# Fitting a nanobody to a charged helical surface

How does a binder grip a surface where acidic and basic side chains crowd around a few nonpolar ones? Charged groups give up favorable contacts with water when they are buried, so each needs a suitable partner, while the nonpolar patches call for close packing. This is the problem posed by a helical site on a target annotated as phosphoglycerate kinase, possibly just one domain of it.

Target sequence: MGLDMYAYRLKAAEGYSLPNTDVKFDLHEHDQFHYWRKHHDLHGWMRKVYECKGGTGPDFNCNSVRLEEEDLDALQVAILERQLPQTQGFFFGSNEPDDESDSDDLKFIQAARDAIREGYAVYYDSWW

Starting nanobody: QVQLQESGGGLVQAGGSLRLSCAASGSTSGIRVMGWYRQAPGKQRELVAVIAKAIAIYADSVKGRFTISRDNAKNTVYLQMDSLRPEDTAVYYCNALDGDDARQRYWGQGTQVTVSS

Folding the sequences together gives this model.
Amino acid sequence: MGLDMYAYRLKAAEGYSLPNTDVKFDLHEHDQFHYWRKHHDLHGWMRKVYECKGGTGPDFNCNSVRLEEEDLDALQVAILERQLPQTQGFFFGSNEPDDESDSDDLKFIQAARDAIREGYAVYYDSWW
Amino acid sequence: QVQLQESGGGLVQAGGSLRLSCAASGSTSGIRVMGWYRQAPGKQRELVAVIAKAIAIYADSVKGRFTISRDNAKNTVYLQMDSLRPEDTAVYYCNALDGDDARQRYWGQGTQVTVSS
Repeated sequence: MGLDMYAYRLKAAEGYSLPNTDVKFDLHEHDQFHYWRKHHDLHGWMRKVYECKGGTGPDFNCNSVRLEEEDLDALQVAILERQLPQTQGFFFGSNEPDDESDSDDLKFIQAARDAIREGYAVYYDSWW
Repeated sequence: QVQLQESGGGLVQAGGSLRLSCAASGSTSGIRVMGWYRQAPGKQRELVAVIAKAIAIYADSVKGRFTISRDNAKNTVYLQMDSLRPEDTAVYYCNALDGDDARQRYWGQGTQVTVSS
């Protein structure tokens, strides 16, 4: 068992608008384009975005949040400066995230920007 | 290709102020984030401040004393540094982050800031 983390791109079904949090994926055409497993520091960052956008899910489990280009700008800085919540929250492991994890997160950011520029909405979701 | 040119560094007494400027030229339309880093002798380069469309981020050591701003029409980022301290002495580097390649960073040549007590 553990934290599974997903990025989806989707388009609103005809007649529907897309929410900032807790989208009902079954109502919309959607496609997974990125996956992480047990990236707890990123999950913590995503939880903060979810709460700032009005999310009320108590455990941030199976709760989605929409990411816009401005959110991706903030994430890019956080990744490059090693400022994800891990160092502030006494997460296990290291005060120095490895280059491979950083490279994967930057791939996500680039793919997410591409999706937004192609007219998709981008959502983060997780299951634990 | 993007080139960054810093200016505004110099020698100032503690408590004084300086304003740094960084002009970007070249293929600048893809730049999403600009900012300032600094490196003191024998230390690693560290973040000072960055600015994007919706957000400005500051290192804790400069909050309340430094203000970052950006003029998109001039492709220029500024750092207003007030209440300067000797520990702010460093080479200050301009930085830009590309929005079309998230790993691509651009760096200026640096400008020296020296704060005397």

Residues are numbered sequentially along each chain, with no antibody numbering scheme. All structures and changes in binding described here come from computation, and none has been checked by experiment.

The target presents an acidic patch (E69, E70, D73), a nonpolar stretch (A74, V77, L80) ending at the acidic E81, and a neighboring helix carrying Q110, R113 and R117. Substitutions are always in the nanobody. Each variant is built on the best design so far and compared with it.

## CDR1 and CDR3 on the helical face

The first variant combines V33I and D101L, and it is predicted to destabilize the complex severely. In the starting design, binder V33 packs against target D73 and V77, while binder D101 only grazes target Q110. Isoleucine may crowd the helix, but the variant has no reliable bound arrangement in which to check this.

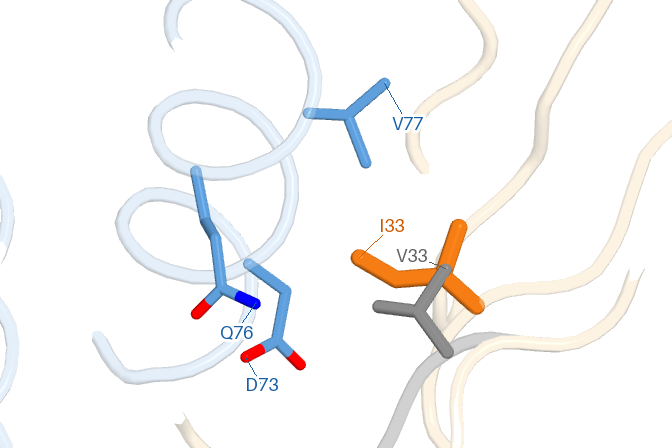
V33I near target D73, Q76 and V77, with the old side chain in gray, the new one in orange and target residues in blue. Only one of the repeated predictions is pictured each time, with dashes for its possible hydrogen bonds; the text follows the consensus of the predictions, so the two can differ.

G99Y with R103H is also predicted to be strongly destabilizing. The backbone of binder G99 originally hydrogen-bonds to target R117, and binder R103 reaches target S103 and L106. Tyrosine restricts a flexible backbone and histidine shortens that reach. Either could matter, but the new contacts cannot be modelled with confidence.

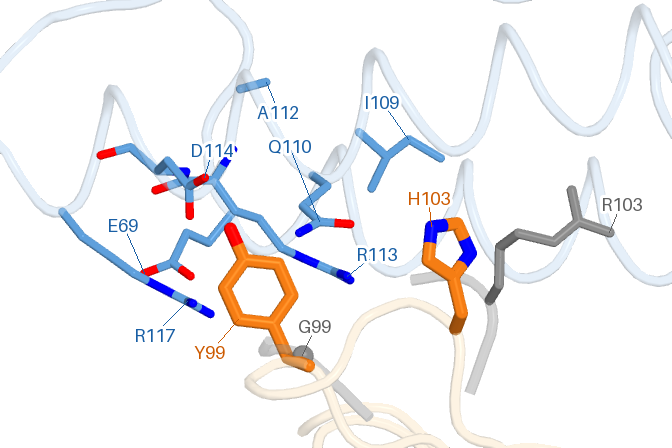
G99Y and R103H laid onto the earlier pose, near target Q110, R113 and R117.

For V33S, L97F and R105F together, the prediction is a large loss of stability. Binder L97 normally rests on target Q76 and L80, and binder R105 lies against L80 while forming a salt bridge with target E81. Phenylalanine cannot supply that charge, and serine offers less packing surface than V33. With the placement uncertain, these remain possible causes only.

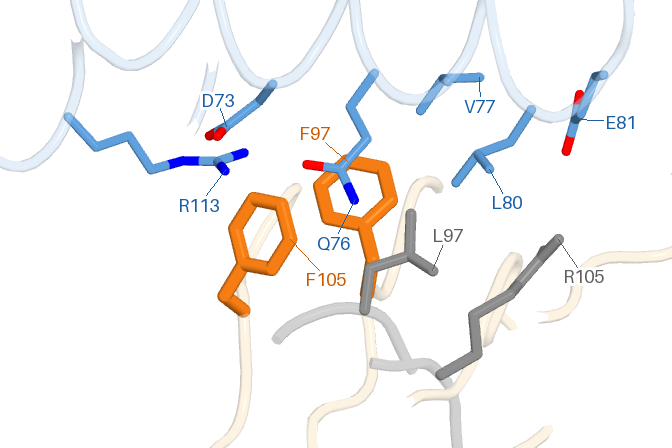
L97F and R105F near target Q76, V77, L80 and E81.

Introducing R32I, V33Y and D100L is predicted to destabilize the complex greatly. Binder R32 forms salt bridges with target E69 and D73, and binder D100 forms one with target R117. Nonpolar replacements can keep none of these, while tyrosine adds bulk at position 33. No dependable pose emerges.

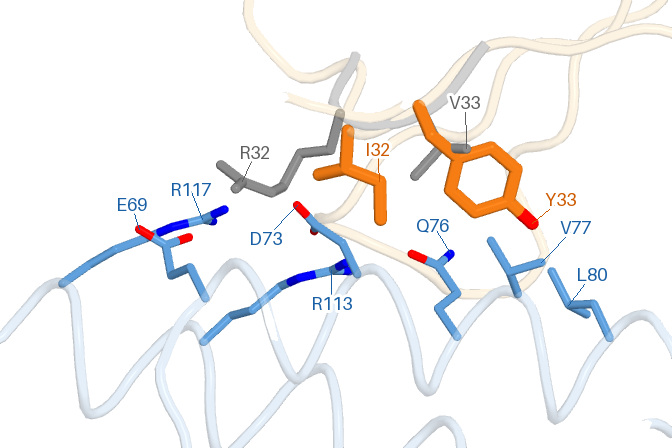
R32I and V33Y laid onto the earlier pose, near target E69, D73 and V77.

The pair D98G and R105E is predicted to destabilize the complex, though less drastically. Binder D98 only brushes target Q76 and R113, whereas R105E puts a negative charge where a positive one met target E81. Repulsion is a reasonable inference, but the variant's binding geometry is unresolved. The starting design remains the best so far.

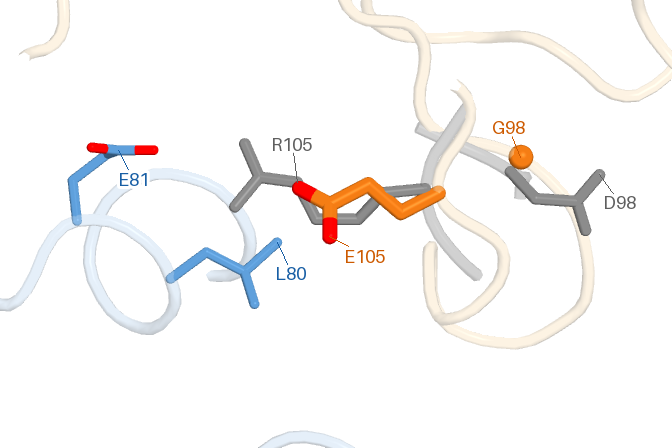
R105E and D98G laid onto the earlier pose, near target L80 and E81.

## The CDR3 turn and the target's arginines

A52Y, G99E and A102M bring a steep predicted drop in stability. Binder A52 sits against target D73, and binder A102 packs against target L106 and I109 while its backbone bonds to target Q76. All three replacements are larger, so crowding could outweigh any attraction between the new glutamate and target R117. The model cannot place this variant securely.

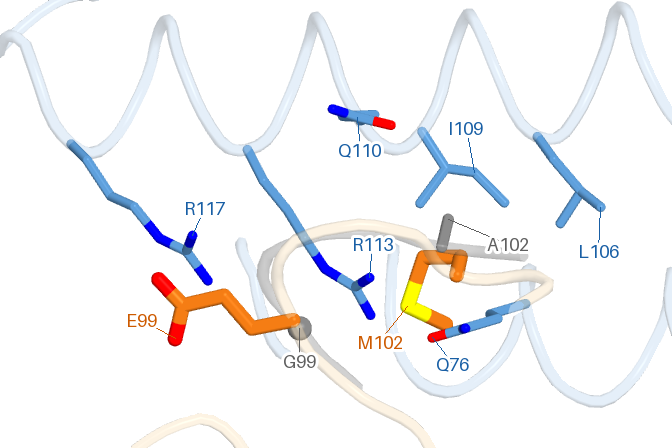
A102M and G99E laid onto the earlier pose, near target L106, I109 and R117.

Combining D98Y, G99H and R103T is predicted to be heavily destabilizing. Two rings enter the loop beside target R113 and R117, and threonine is probably too short to reproduce the hydrogen bond from binder R103 to target S103. Again there are no trustworthy new contacts to separate the effects.

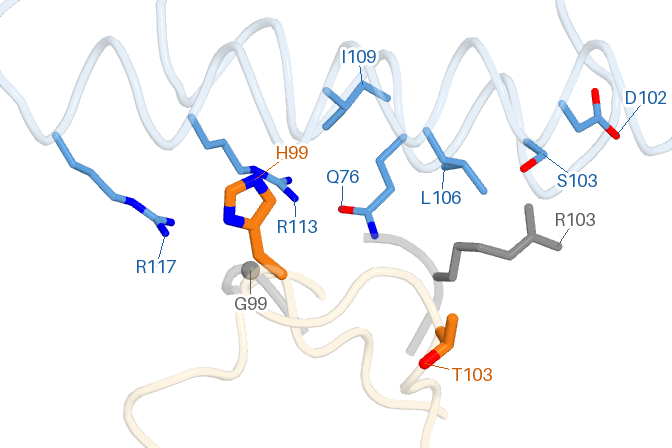
G99H and R103T laid onto the earlier pose, near target S103, L106 and R117.

With R32G, D98F and D100S, the complex is predicted to be far less stable. This variant removes the binder's charged partners for target E69, D73 and R117, this time using small residues at positions 32 and 100. Lost charge pairing would explain both this result and the earlier one with R32I and D100L, although neither yields a credible pose.

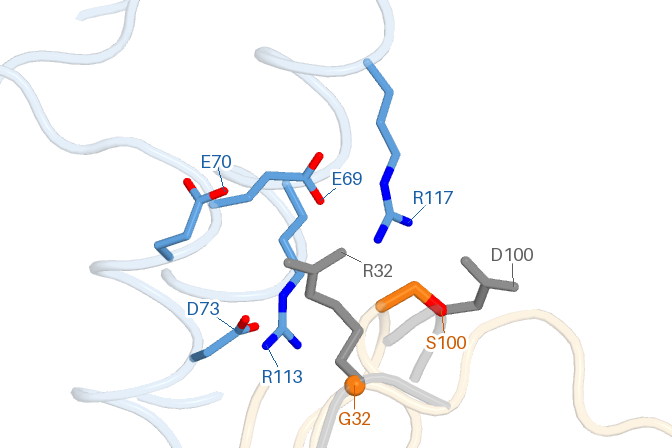
R32G and D100S laid onto the earlier pose, near target E69, D73 and R117.

I55V, G99R and D101S are likewise predicted to destabilize the complex sharply. Binder I55 and D101 make only glancing contact, with target A74 and Q110 respectively, and the variant's own contacts are indeterminate. Aromatic, acidic and basic residues at binder position 99 have now all accompanied large losses. This suggests that the turn needs glycine's small size or flexibility, though other substitutions were always present.

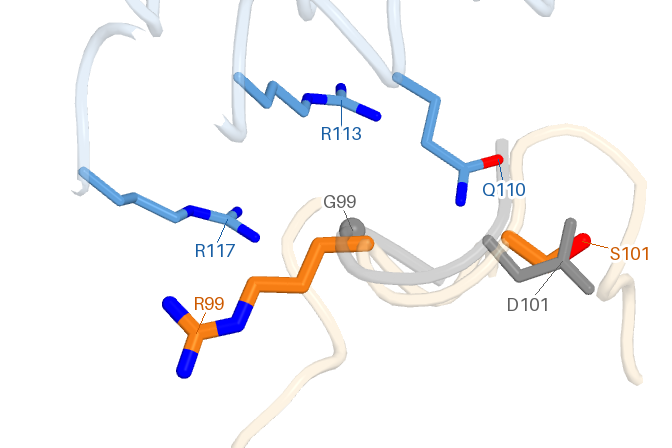
G99R and D101S laid onto the earlier pose, near target Q110, R113 and R117.

## CDR1 and CDR2 beside the acidic patch

The next variant carries R32K, A52K and I57M, and a major destabilization is predicted. Lysine keeps the charge of binder R32 but lacks its broad guanidinium group, which can engage two carboxylates. A second lysine may not fit where A52 meets target D73. Binder I57 has no lasting contact to lose, and the variant finds no well-defined position.

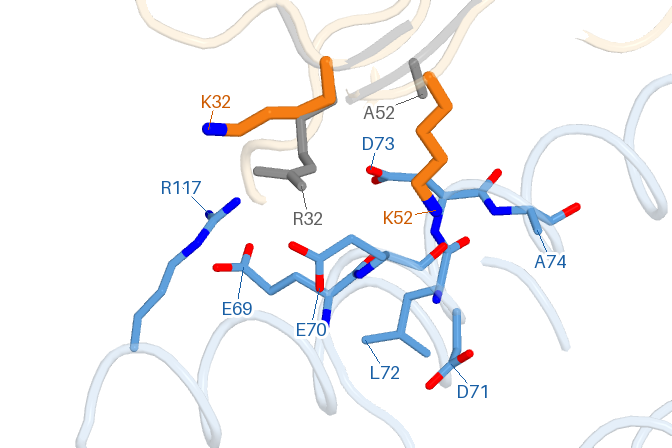
R32K and A52K laid onto the earlier pose, near target E69, E70 and D73.

R32N, I57V and D101E together are predicted to destabilize the complex by a wide margin. Asparagine is short and neutral, so it cannot replace the salt bridges to target E69 and D73. The other two substitutions are conservative and affect residues with little or no contact. That casts suspicion on position 32, without a reliable structure to confirm it. The starting design still stands.

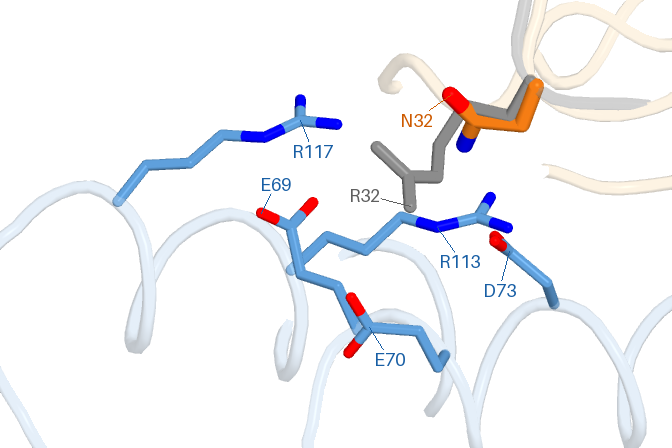
R32N laid onto the earlier pose, near target E69, D73 and R117.

G30S with A54R is predicted to stabilize the complex. Binder A54 simply packs against target E70, whereas R54 forms both a salt bridge and a backbone hydrogen bond with it. The backbones of binder K53 and I55 also bond to E70, and A52 gains packing against it. Position 30 has no steady contact before or after, so the tighter hold on E70 is the likelier explanation, although the substitutions are not tested separately. Both are carried forward.

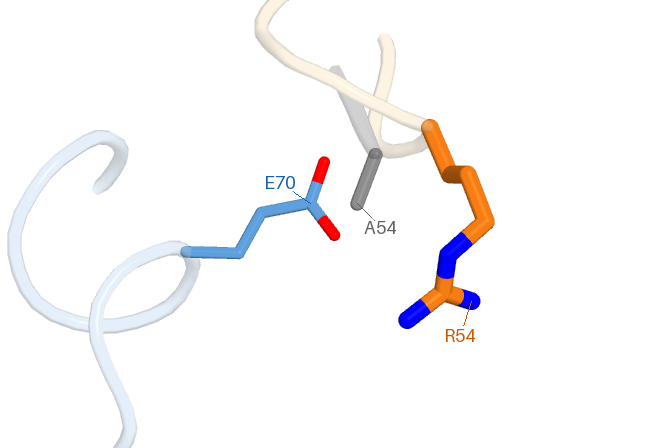
A54R beside target E70.

## The CDR2 flank and the CDR3 tip

Adding I57V, Y58Q and D101N is predicted to destabilize the complex. In the best design so far, binder I57 packs against target A74, a contact that the shorter valine loses. N101 gains a backbone hydrogen bond to target Q110, and position 58 stays clear of the target. Binder A52, K53 and R54 each lose a contact with target E70, so a loosened CDR2 may account for the result. The variant is set aside.

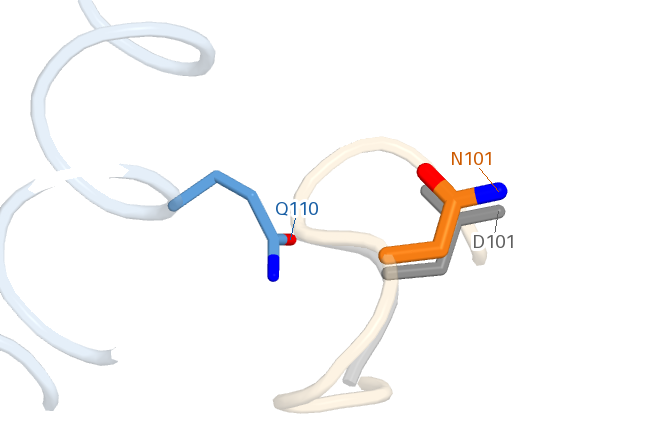
D101N beside target Q110.

D100E and D101N leave the predicted stability essentially unchanged. Binder position 100 trades its salt bridge with target R117 for a backbone hydrogen bond to target Q110, while position 101 stays peripheral. The backbone of binder G99 gains a bond to target R113 and loses one to Q110. These exchanges appear to cancel, which suggests that the R117 salt bridge is dispensable here. Neither substitution is kept from this variant.

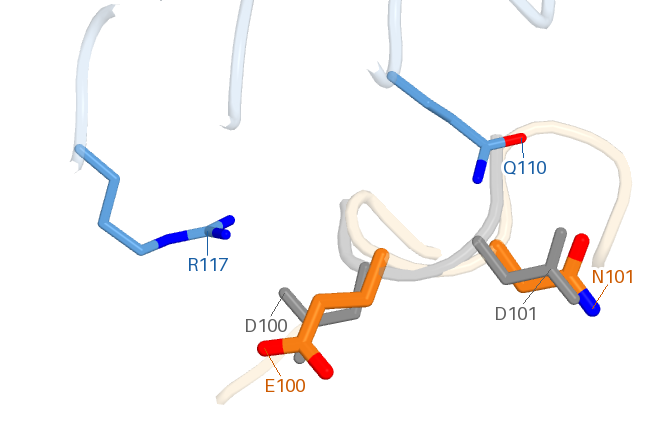
D100E and D101N near target Q110 and R117.

When I57V and D101N are joined by A102L, the variant is predicted to stabilize the complex. Leucine keeps alanine's backbone bond to target Q76 and its packing against target L106 and I109. It loses a backbone bond to target Q110 but adds packing against both glutamines. V57 and N101 make no steady contacts, and the backbone of binder G99 switches from target Q110 and R117 to R113.

Fuller packing by leucine is a plausible source of the gain, though no variant isolates it. The earlier loss with A102M came with two other substitutions, so it does not rule out a larger side chain here. This becomes the best design so far.

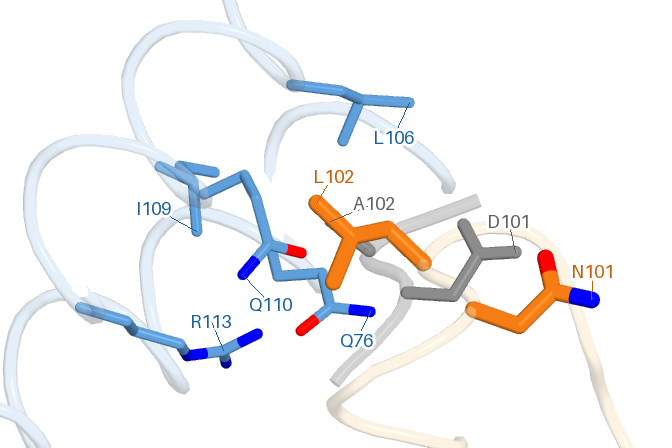
A102L and D101N near target Q76, L106, I109, Q110 and R113.

## CDR2 and its neighbors along the helix

K53G, Y58Q and D98T are predicted to stabilize the complex further. Binder position 53 gives up its backbone bond to target E70, position 98 loses its backbone bond to target Q76, and Q58 only skims target Q83. These local contacts do not explain the gain, but the whole nanobody shifts. Binder L47 now packs against target Q83, A52 against A74, and I55 against D71, while binder V33 leaves D73 and V77 and R32 loses its packing against E69. The benefit may lie in this new seating. All three substitutions are retained.

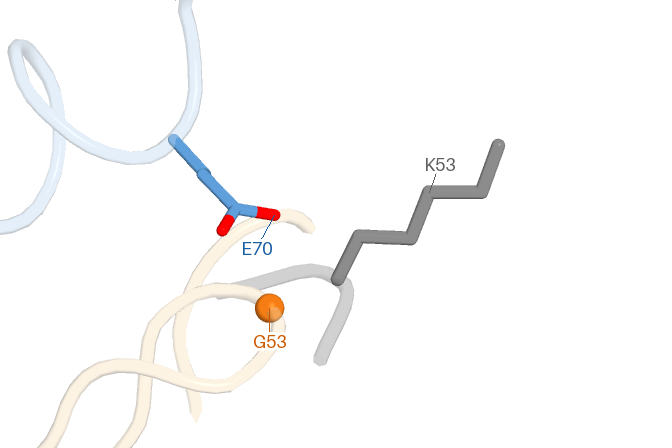
K53G beside target E70.

R32Q, V50D and D100G produce a large predicted destabilization. Glutamine cannot keep the salt bridges from binder R32 to target E69 and D73. Aspartate puts a charge where binder V50 packs against the nonpolar target V77, and glycine may loosen the backbone that bonds to target R117. The variant cannot be positioned with confidence and is discarded.

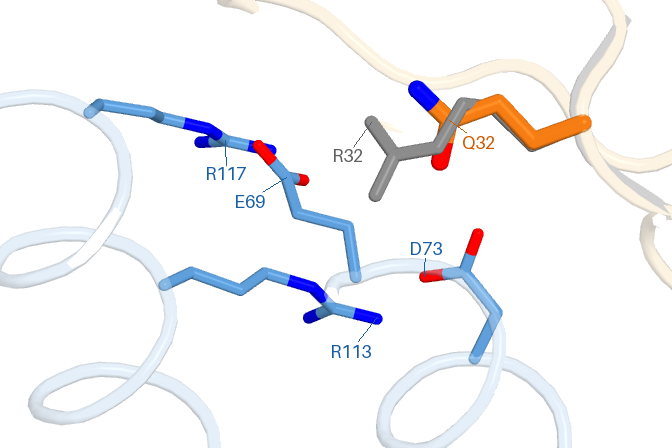
R32Q laid onto the earlier pose, near target E69, D73 and R117.

R32K paired with V57H is predicted to destabilize the complex substantially. Lysine loses both salt bridges to target E69 and D73 yet stays near the like-charged target R117. Binder V57, which in the shifted pose packs against target A74, A78 and Q83, gives way to a histidine that only grazes target W45, K48 and A78. Although binder V33 regains contact with D73, the R54 salt bridge to target E70 and packing by A52 and I55 disappear. Charge pairing and fit both seem to suffer, and the variant is not kept.

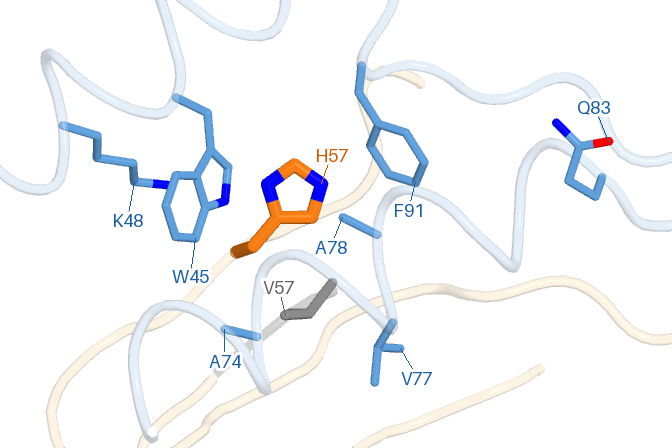
V57H near target W45, K48, A74, A78 and Q83.

## The interface as a whole

The best design overall carries G30S, K53G, A54R, I57V, Y58Q, D98T, D101N and A102L. It is predicted to form a far more stable complex than the starting nanobody, with moderate confidence in the modelled interface.

Final nanobody: QVQLQESGGGLVQAGGSLRLSCAASGSTSSIRVMGWYRQAPGKQRELVAVIAGRIAVQADSVKGRFTISRDNAKNTVYLQMDSLRPEDTAVYYCNALTGDNLRQRYWGQGTQVTVSS

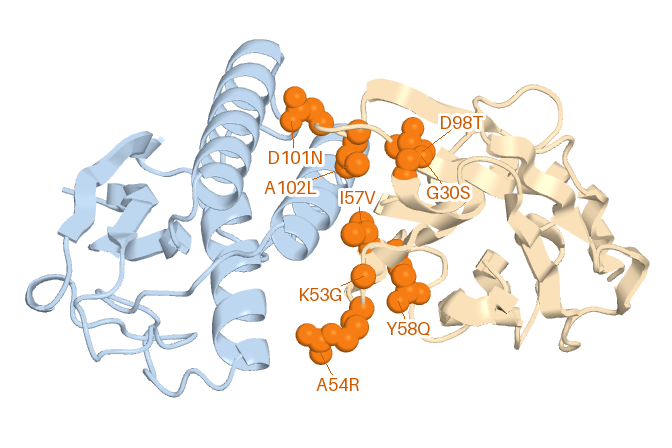
The whole final complex, with the target in pale blue, the binder in pale orange and side chains that differ from the start as orange spheres.

The predictions favor arginines facing the acidic patch: binder R32 for target E69 and D73, and binder R54 for target E70. Along the helix they favor small or aliphatic side chains, with binder V50 on target V77 and binder A52, I55 and V57 around target A74. The framework contributes too, through a hydrogen bond from binder Y37 to target E81 and packing of binder L47 against E81 and Q83.

In CDR3, the favored design places leucine at position 102, which ends up against target D73 and Q76. Binder N101 offers neutral hydrogen bonds to target Q76, Q110 and R113, and the backbone of binder D100 meets target R117.

Because substitutions always came in groups, the cautions are inferences. The predictions argue against replacing binder R32, even with lysine, and against adding a side chain at G99 or removing the positive charge at R105. They also disfavor bulk at binder position 52, histidine at 57, and a charge facing target V77.